Engineer: Which surface of the target does this antibody Fv cover? The target is UniProt F1RD40, possibly just one domain of it.

Target sequence: FNISVQSGYEAISQELCVVTCLKDLTSVVDIKTSSRPAMIGSLTDGSTETFWESGDEDKNKTKSITISCVKGINASYVSVHVDNSRDIGNKVTSMIFLCGKAVEDLCRIKQIDLDSRHMGWVTSELPGGDHHVIKIELKGPENTLRVRQVKVLGWKEGESIKIAGQISASVAQQKNCEA

Starting Fv: VH: QVQLVQSGAEVKKPGASVKVSCKASGYTFTDYDINWVRQATGQGLEWMGWMNPYSGDTYYAQKFQGRVTMTRNTSISTAYMELSSLRSEDTAVYYCAREGWDYNYFDYWGQGTTVTVSS VL: QSVLTQPPSVSAAPGQKVTISCSGSSSNIGDNYVSWYQQLPGTAPKLLIYDNNKRPSGIPDRFSGSKSGTSATLGITGLQTGDEADYYCGTWDSSYSAGYVFGGGTKLTVL

Backbone model:
């Protein structure tokens, strides 16, 4: 898997899509930003032309995006879109991904560093298990920074994990597929 | 159990200074910002500023710039607020409050410290 | 002249519902998270609502928060005599003199 974290993510994402039918869960998770919650819609509108920009509410504090999942929602990947080539005064040059059961009980998964001209998606695989909170800490050289999209990929408990070959709900994923 | 315990009541003359302490227990002191809020008798709440116990960074409300200093001693998990050049209008109950882990709310408050400024 | 405007008082009978409004501007309620605090007589404030509408552990679901535009609302159902207190909204204000602001407070009387 760790040929390079970036290239490994793309290969794993494609394989998981085929086998598990990962879904875009972004509309069913709760998203909190460290500042400017009025701009959260720009993170989830499907457009990389809109942005969330951090505000002075989080001035000297860590800038972040926090994603909370209700029971039955299982996040497998989180992806963040930034465009340092357009967002010259608002660049994101480092992302730290954390997850856990609650915001006060998070473990660092990884750090991904970005060059000053990065444009595109940055994706982290999330560990399996019972995490309910994902946090992305954002760093850059300026007082404010911009993120243009967030996506959460995963699955809902009680849904079929195969698209083409339906499985009986009574047999497949009895604990996870009941709904 | 999270607890913030403040120092006792103070009586001061105009022009003096007061330093209020706030001892934290039941959590990792350096993980959460401490805010200071005051309340004059029969009045509302007035925010004074915040202090990051890990770095020592501070941010003061403009009304108190130049008169307030917020510090800490991490070895005893204690935050301090010092207000100088006291006036009768500074007579109030002073609270410390812990800011939540993900910011923008005060989830635990000290019991308050009454400061009276009179001649 | 609080930056955030609350009614000075509200009252209702036990078991009833009450709402408390908090009016601000785009630089505070519009842009930033709103919290609500309860202050029982002679005590320190206590957090009731954070992040506009979330309840901390131990706060019963008869307390609720909402936000629309530049206004926030605290809702209390099933009023009890123990709910008699002062209630404050609070939020960050991003104006020129940026900082945290509280509403002027609302005294709730349970009759």
């Amino acid at each position: 898997f760790n040929i390079s974290v970036q290239s490994g993510y793309e290969a794993i994402s494609q394989e998981l899509c085929v086998v598990t039918c990962l879904k875009d869960l972004t509309s069913v998770v709760d998203i909190k930003t460290s500042s400017r919650p009025a701009m959260i819609g720009s993170l989830t509108d499907g457009s990389t032309e809109t942005f969330w920009e951090s505000g002075d509410e989080d001035k000297n504090k860590t800038k972040s995006i926090t994603i909370s999942c209700v029971k039955g929602i299982n996040a497998s990947y989180v992806s963040v879109h930034v465009d340092n080539s357009r967002d010259i005064g608002n660049k994101v040059t480092s992302m730290i991904f954390l997850c856990g059961k609650a915001v006060e009980d998070l473990c660092r998964i990884k750090q991904i560093d970005l060059d000053s001209r990065h444009m595109g998606w940055v994706t982290s695989e999330l560990p399996g298990g019972d995490h309910h909170v994902i946090k992305i800490e954002l760093k850059g050289p300026e007082n404010t920074l911009r993120v243009r999209q967030v996506k959460v990929l995963g699955w809902k408990e009680g849904e079929s994990i195969k698209i083409a070959g339906q499985i009986s709900a009574s047999v497949a994923q009895q604990k996870n597929c009941e709904a | 159990q999270v607890q913030l315990v403040q120092s006792g009541a103070e009586v001061k003359k105009p022009g003096a200074s007061v330093k209020v302490s706030c001892k934290a227990s039941g959590y990792t002191f350096t993980d959460y910002d401490i805010n200071w809020v005051r309340q004059a008798t029969g009045q509302g709440l007035e925010w004074m500023g915040w202090m990051n116990p890990y770095s020592g960074d501070t941010y003061y409300a403009q009304k108190f710039q130049g008169r307030v200093t917020m510090t800490r001693n991490t070895s005893i998990s204690t935050a301090y607020m010092e207000l100088s050049s006291l006036r009768s209008e500074d007579t109030a109950v002073y609270y410390c409050a812990r800011e939540g882990w993900d910011y923008n709310y005060f989830d635990y408050w000290g019991q308050g410290t009454t400061v009276t400024v009179s001649s | 002249q609080s930056v955030l405007t609350q009614p000075p008082s509200v009252s209702a009978a036990p078991g009833q519902k009450v709402t408390i409004s908090c009016s601000g501007s785009s630089s505070n309620i519009g842009d930033n998270y709103v919290s609500w605090y309860q202050q029982l007589p002679g005590t320190a404030p206590k957090l009731l609502i954070y992040d506009n509408n979330k309840r901390p552990s131990g706060i019963p679901d008869r307390f609720s928060g909402s936000k629309s535009g530049t206004s926030a609302t605290l809702g209390i159902t099933g009023l009890q005599t123990g709910d008699e207190a002062d209630y404050y909204c609070g939020t960050w204000d991003s104006s020129y003199s940026a900082g945290y602001v509280f509403g002027g407070g609302t005294k709730l009387t349970v009759l």

Analyst: It covers a highly charged patch of loops, short helices and strand, including the target's acidic D30, D56 and E57, basic K32 and K61, and nonpolar P37 and V103. Numbering runs sequentially along each chain, not by an antibody scheme. The structures and the effect of every swap are computed predictions, not measurements. Each round is compared with the parent, the best design so far.

Engineer: The first round combines VH D31K with VL D51E/Y96L. Only VL D51 has a steady contact, a salt bridge to target K32. True or false: variant and parent are predicted to bind about equally?

Analyst: False; predicted binding is far worse. The variant has no reliable modelled placement, so its contacts are unknown. The longer glutamate may fit poorly against target K32, but the swaps can't be separated.

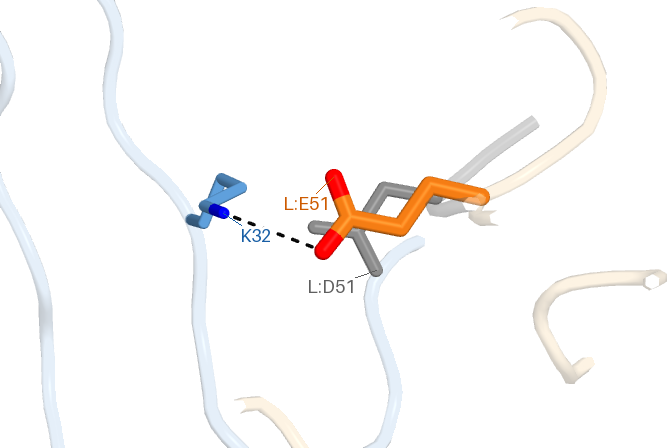
VL D51E beside target K32, with the old side chain gray, the new one orange and target residues blue. Dashes in these pictures mark polar contacts in a single prediction; some don't hold up in repeat predictions, and the text doesn't count them.

Engineer: VH Y105 grazes target K32, while VL Y96 has no steady partner. Does VH Y105H with VL Y96L weaken predicted binding?

Analyst: No, it is essentially unchanged. Neither new side chain holds the target, suggesting that the tyrosine's glancing contact matters little.

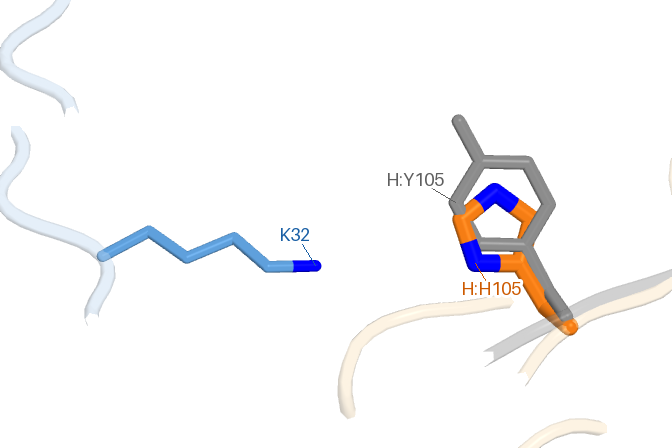
VH Y105H near target K32.

Engineer: VH D57S/G100A with VL Y96L changes residues without lasting target contacts. Is it predicted to strengthen or weaken binding?

Analyst: To weaken it greatly. VH S57 only brushes target N60 and the others make no steady contact, so contacts don't explain the drop. Perhaps CDR-H3 needs glycine's backbone freedom at VH 100.

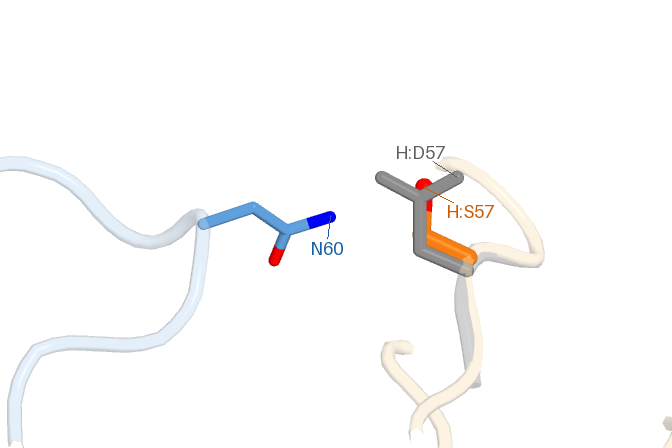
VH D57S near target N60.

Engineer: Next is VH S55T with VL D31E/Y96L. Only VL D31 reaches the target, skimming R36, P37 and A38. Is it true that predicted binding about equals the parent's?

Analyst: True. VL E31 forms a salt bridge with target R36 but also sits near target D56, so attraction and repulsion may cancel.

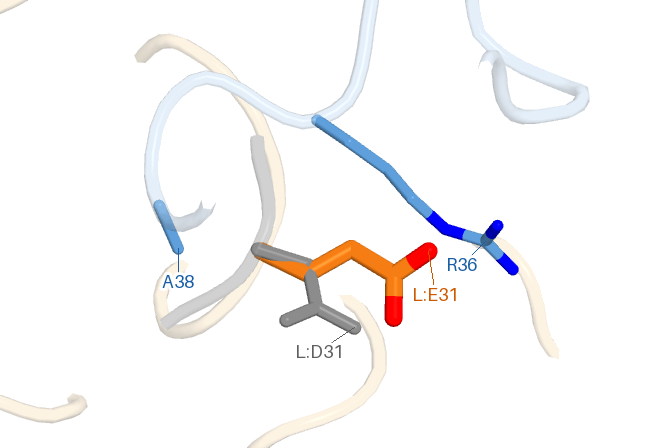
VL D31E with target R36 and A38.

Engineer: In VH G100R with VL Y96L, neither old residue steadily touches the target. Is the variant a weaker binder in the prediction?

Analyst: Yes, weaker. VH R100 rests against target V103, and its backbone hydrogen-bonds to target K61. However, VH W101 loses its hydrogen bond to the target V103 backbone, and VH D102 its salt bridge to target K32. Replacing the glycine plausibly disturbs its loop neighbours.

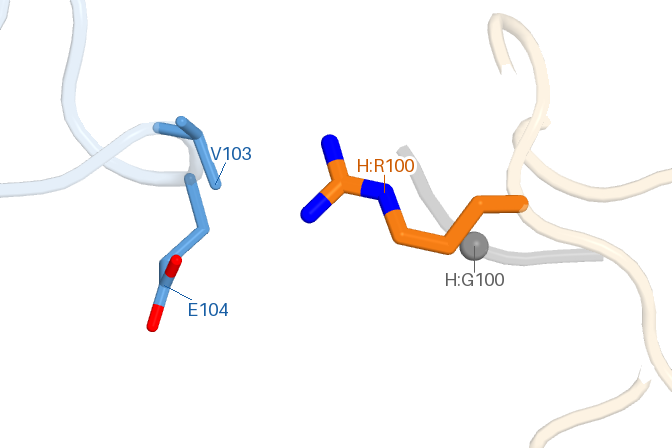
VH G100R with target V103 and E104.

Engineer: VH Y59W with VL Y96L replaces two tyrosines that lack steady contacts. Should we expect stronger or weaker binding?

Analyst: Stronger, by the prediction, and both swaps enter the parent. Neither new residue engages the target consistently, so the contacts leave the gain unexplained.

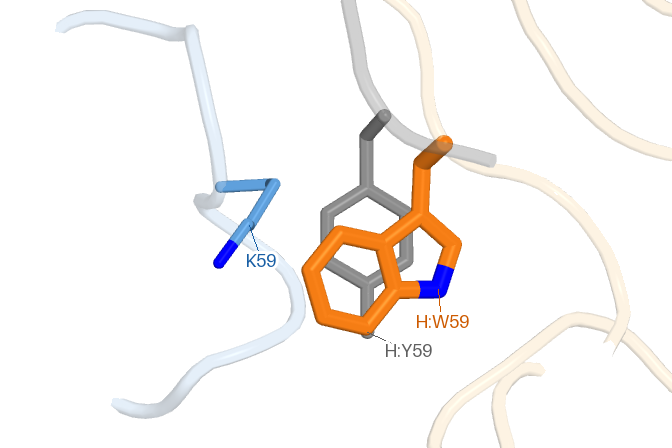
VH Y59W near target K59.

Engineer: Now VH N52S/W59Y with VL A98G. VH N52 grazes target N60, VL A98 grazes target D56, and VH W59 has no steady partner. True or false: predicted binding stays level?

Analyst: False; it is worse. VH S52 loses touch with target N60, VH Y59 lies against target K59, and VL G98 still skims target D56. Losing the asparagine or undoing the tryptophan could be responsible.

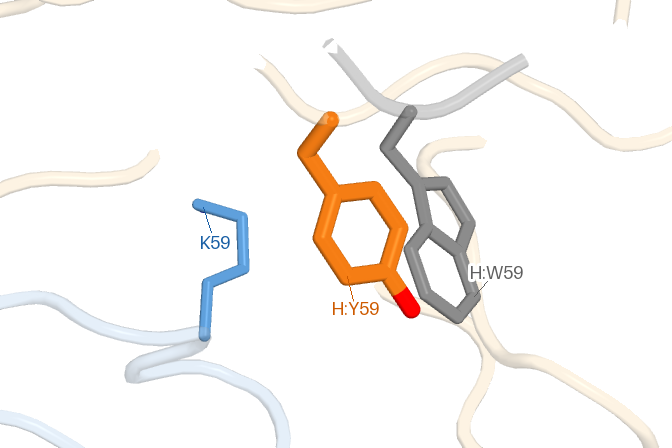
VH W59Y near target K59.

Engineer: VL N32, in CDR-L1, rests against target E57. Does VL N32K weaken predicted binding?

Analyst: No, it strengthens it, and the swap is kept. The lysine still lies against target E57 and forms salt bridges with target D56 and E57, while neighbouring VL D31 pairs with target R36. Matching the acidic pair apparently outweighs bringing a positive charge near that arginine.

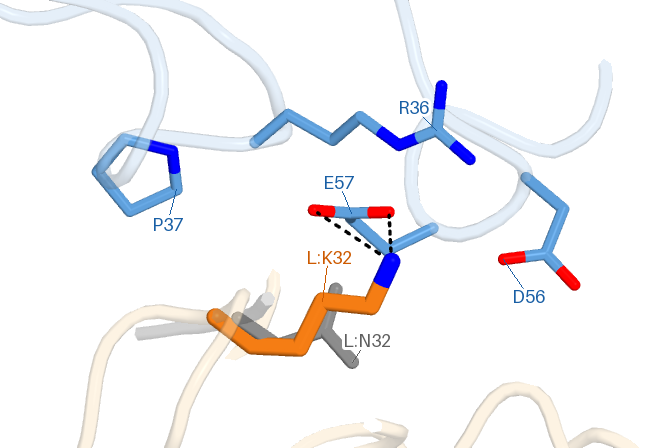
VL N32K among target R36, P37, D56 and E57.

Engineer: Take VH W59H/G100D with VL K32N. The VH residues lack steady contacts, and the lysine bridges target D56 and E57. Is binding predicted to strengthen or weaken?

Analyst: To weaken sharply. VL N32 touches target E57 without the salt bridges, and VH H59 has no steady partner. The VH D100 backbone hydrogen-bonds to target K61, but VH D33 loses its hold on that lysine. Lost charge pairs and the missing glycine may both contribute.

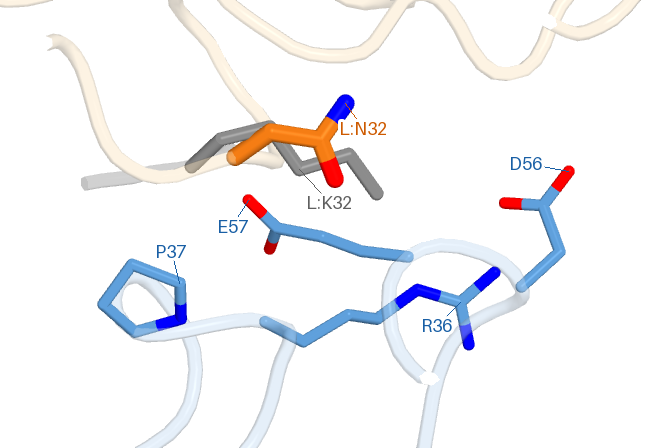
VL K32N among target R36, P37, D56 and E57.

Engineer: Consider VH Y32R with VL G30L/K32A/K54N. VH Y32 brushes target E104 and VL G30 target A38. VL K32 pairs with target D56 and E57, and VL K54 with target D30. Does a claim of about equal predicted binding hold?

Analyst: No, the variant is predicted to bind worse. VH R32 and VL N54 make no steady contact, VL L30 still brushes target A38, and VL A32 only skims target P37 and E57. Removing the lysines from their acidic partners is the likeliest cause.

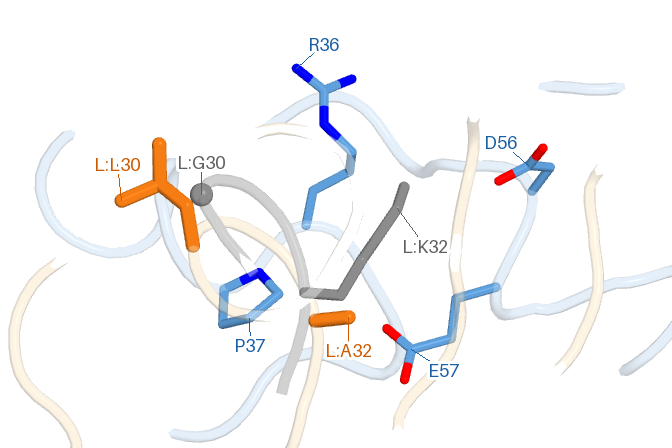
VL G30L/K32A with target R36, P37, D56 and E57.

Engineer: In VH S55E/W59Y with VL K32N, only the lysine starts with steady partners, target D56 and E57. Is this a weaker predicted binder?

Analyst: Yes, far weaker. VL N32 stays against target E57 but cannot form the salt bridges, and the new VH residues have no lasting contacts. VH D102 also trades target K32 for target K135. This fits a need for positive charge at VL 32, though the VH swaps may share the blame.

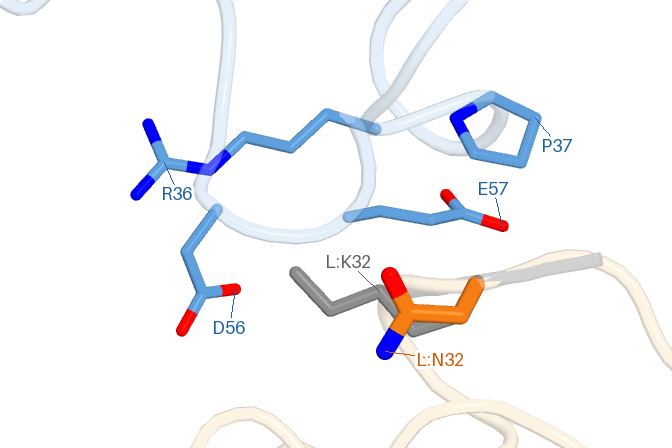
VL K32N beside target R36, P37, D56 and E57.

Engineer: Next comes VH N35H/W59Y/N104P with VL S35H/Y100V. Of these, only VH N104 holds the target, by a hydrogen bond to the E57 backbone. Is predicted binding stronger or weaker?

Analyst: Slightly stronger, and all five swaps carry forward. VH P104 sits against target E57, and VH Y103 now hydrogen-bonds to that glutamate, giving up target K61 and T62. Proline may stiffen CDR-H3 in a useful shape, but no single swap can take the credit.

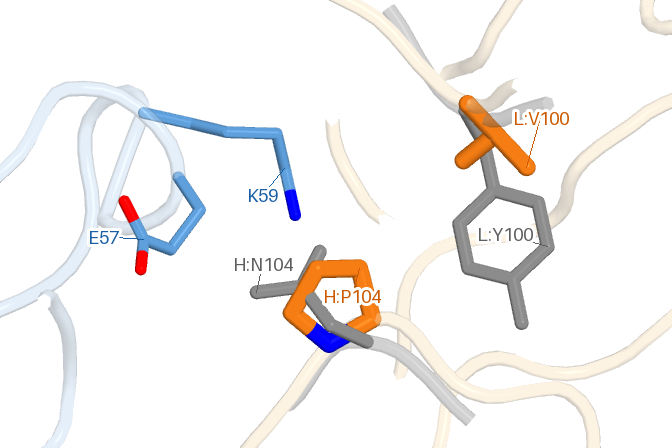
VH N104P and VL Y100V with target E57 and K59.

Engineer: VL W92, in CDR-L3, hydrogen-bonds to target D56 and lies against target D56, E57 and K59. True or false: VL W92R leaves predicted binding about the same?

Analyst: False; it gets worse. Arginine still touches target E57 and K59, but loses target D56 and puts like charge beside target K59. VH D33 also loses its salt bridge to target K61. This spot of mixed charge seems to suit a broad, neutral ring that donates a hydrogen bond.

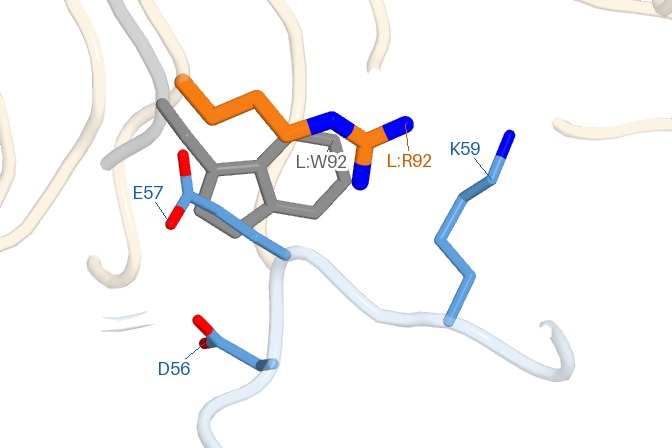
VL W92R with target D56, E57 and K59.

Engineer: VH D31 has no steady partner, and VH W101 leans on target V103. Does VH D31S/W101L weaken predicted binding?

Analyst: No, it strengthens it, and this becomes the parent. VH L101 keeps the contact with target V103, and VH S31 remains unengaged, so the contacts don't explain the gain. The smaller leucine may fit the valine more easily, but the serine could matter too.

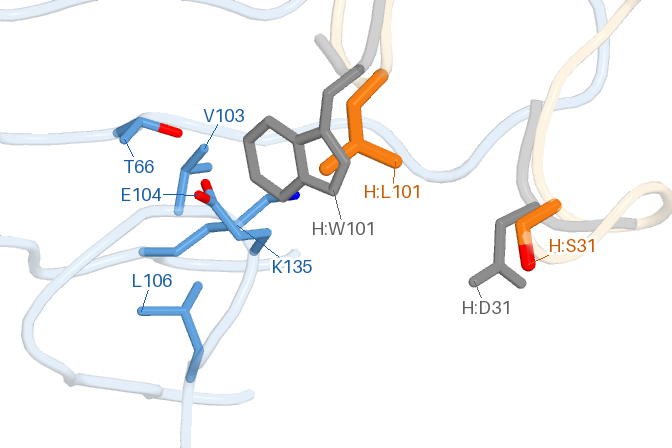
VH D31S/W101L with target T66, V103, E104, L106 and K135.

Engineer: Now VH D33Y with VL K54H/W92R. VH D33 forms salt bridges with target K59 and K61, VL K54 pairs with target D30, and VL W92 covers target D56, E57 and K59. Is binding expected to strengthen or weaken?

Analyst: It is predicted to weaken greatly, and the Fv shifts on the target. VH Y33 lies against target K61 and hydrogen-bonds to the target N60 backbone. VL H54 hardly reaches target D30, and VL R92 touches target E57 but sits near the positive target K61. The lost salt bridges probably compound the cost of VL W92R.

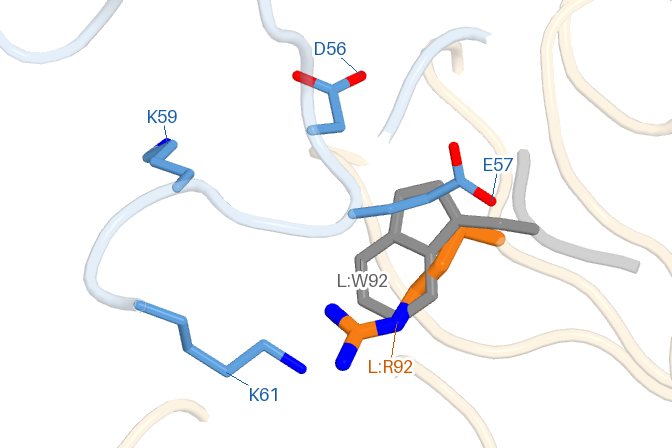
VL W92R with target D56, E57, K59 and K61.

Engineer: Which design comes out best overall?

Analyst: The one carrying VH D31S/N35H/W101L/N104P and VL N32K/S35H/Y96L/Y100V, with VH 59 back at tyrosine. It is predicted to bind far better than the start, with a confidently modelled interface.

Final Fv: VH: QVQLVQSGAEVKKPGASVKVSCKASGYTFTSYDIHWVRQATGQGLEWMGWMNPYSGDTYYAQKFQGRVTMTRNTSISTAYMELSSLRSEDTAVYYCAREGLDYPYFDYWGQGTTVTVSS VL: QSVLTQPPSVSAAPGQKVTISCSGSSSNIGDKYVHWYQQLPGTAPKLLIYDNNKRPSGIPDRFSGSKSGTSATLGITGLQTGDEADYYCGTWDSSLSAGVVFGGGTKLTVL

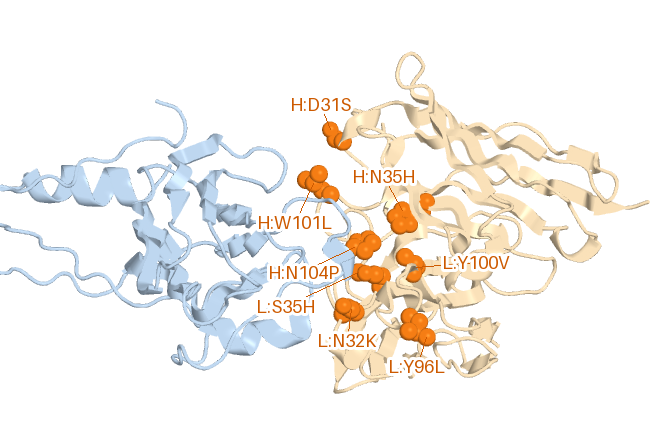
The whole final complex, with the target pale blue, the binder pale orange and side chains that differ from the start as orange spheres.

Engineer: So what does this target want from a binder?

Analyst: The predictions favor charges matched site by site. The clearest case is lysine at VL 32, facing target D56 and E57. In the best design, acidic VH D33 and E99 also meet target K59 and K61, VL D51 meets target K32, VL D31 meets target R36, and VH D102 meets target K135, while basic VL K54 pairs with target D30.

Among those charges, they favor uncharged side chains that fit closely: tryptophan at VL 92 over target D56, E57 and K59, tyrosine and proline at VH 103 and 104 against target E57, and leucine at VH 101 on target V103. The proline and leucine are supported only in combination with other swaps.

They argue against arginine at VL 92 and against neutralizing the salt-bridging side chains. Glycine also looks safest at VH 100, since every variant replacing it fares worse, though each carries other swaps too.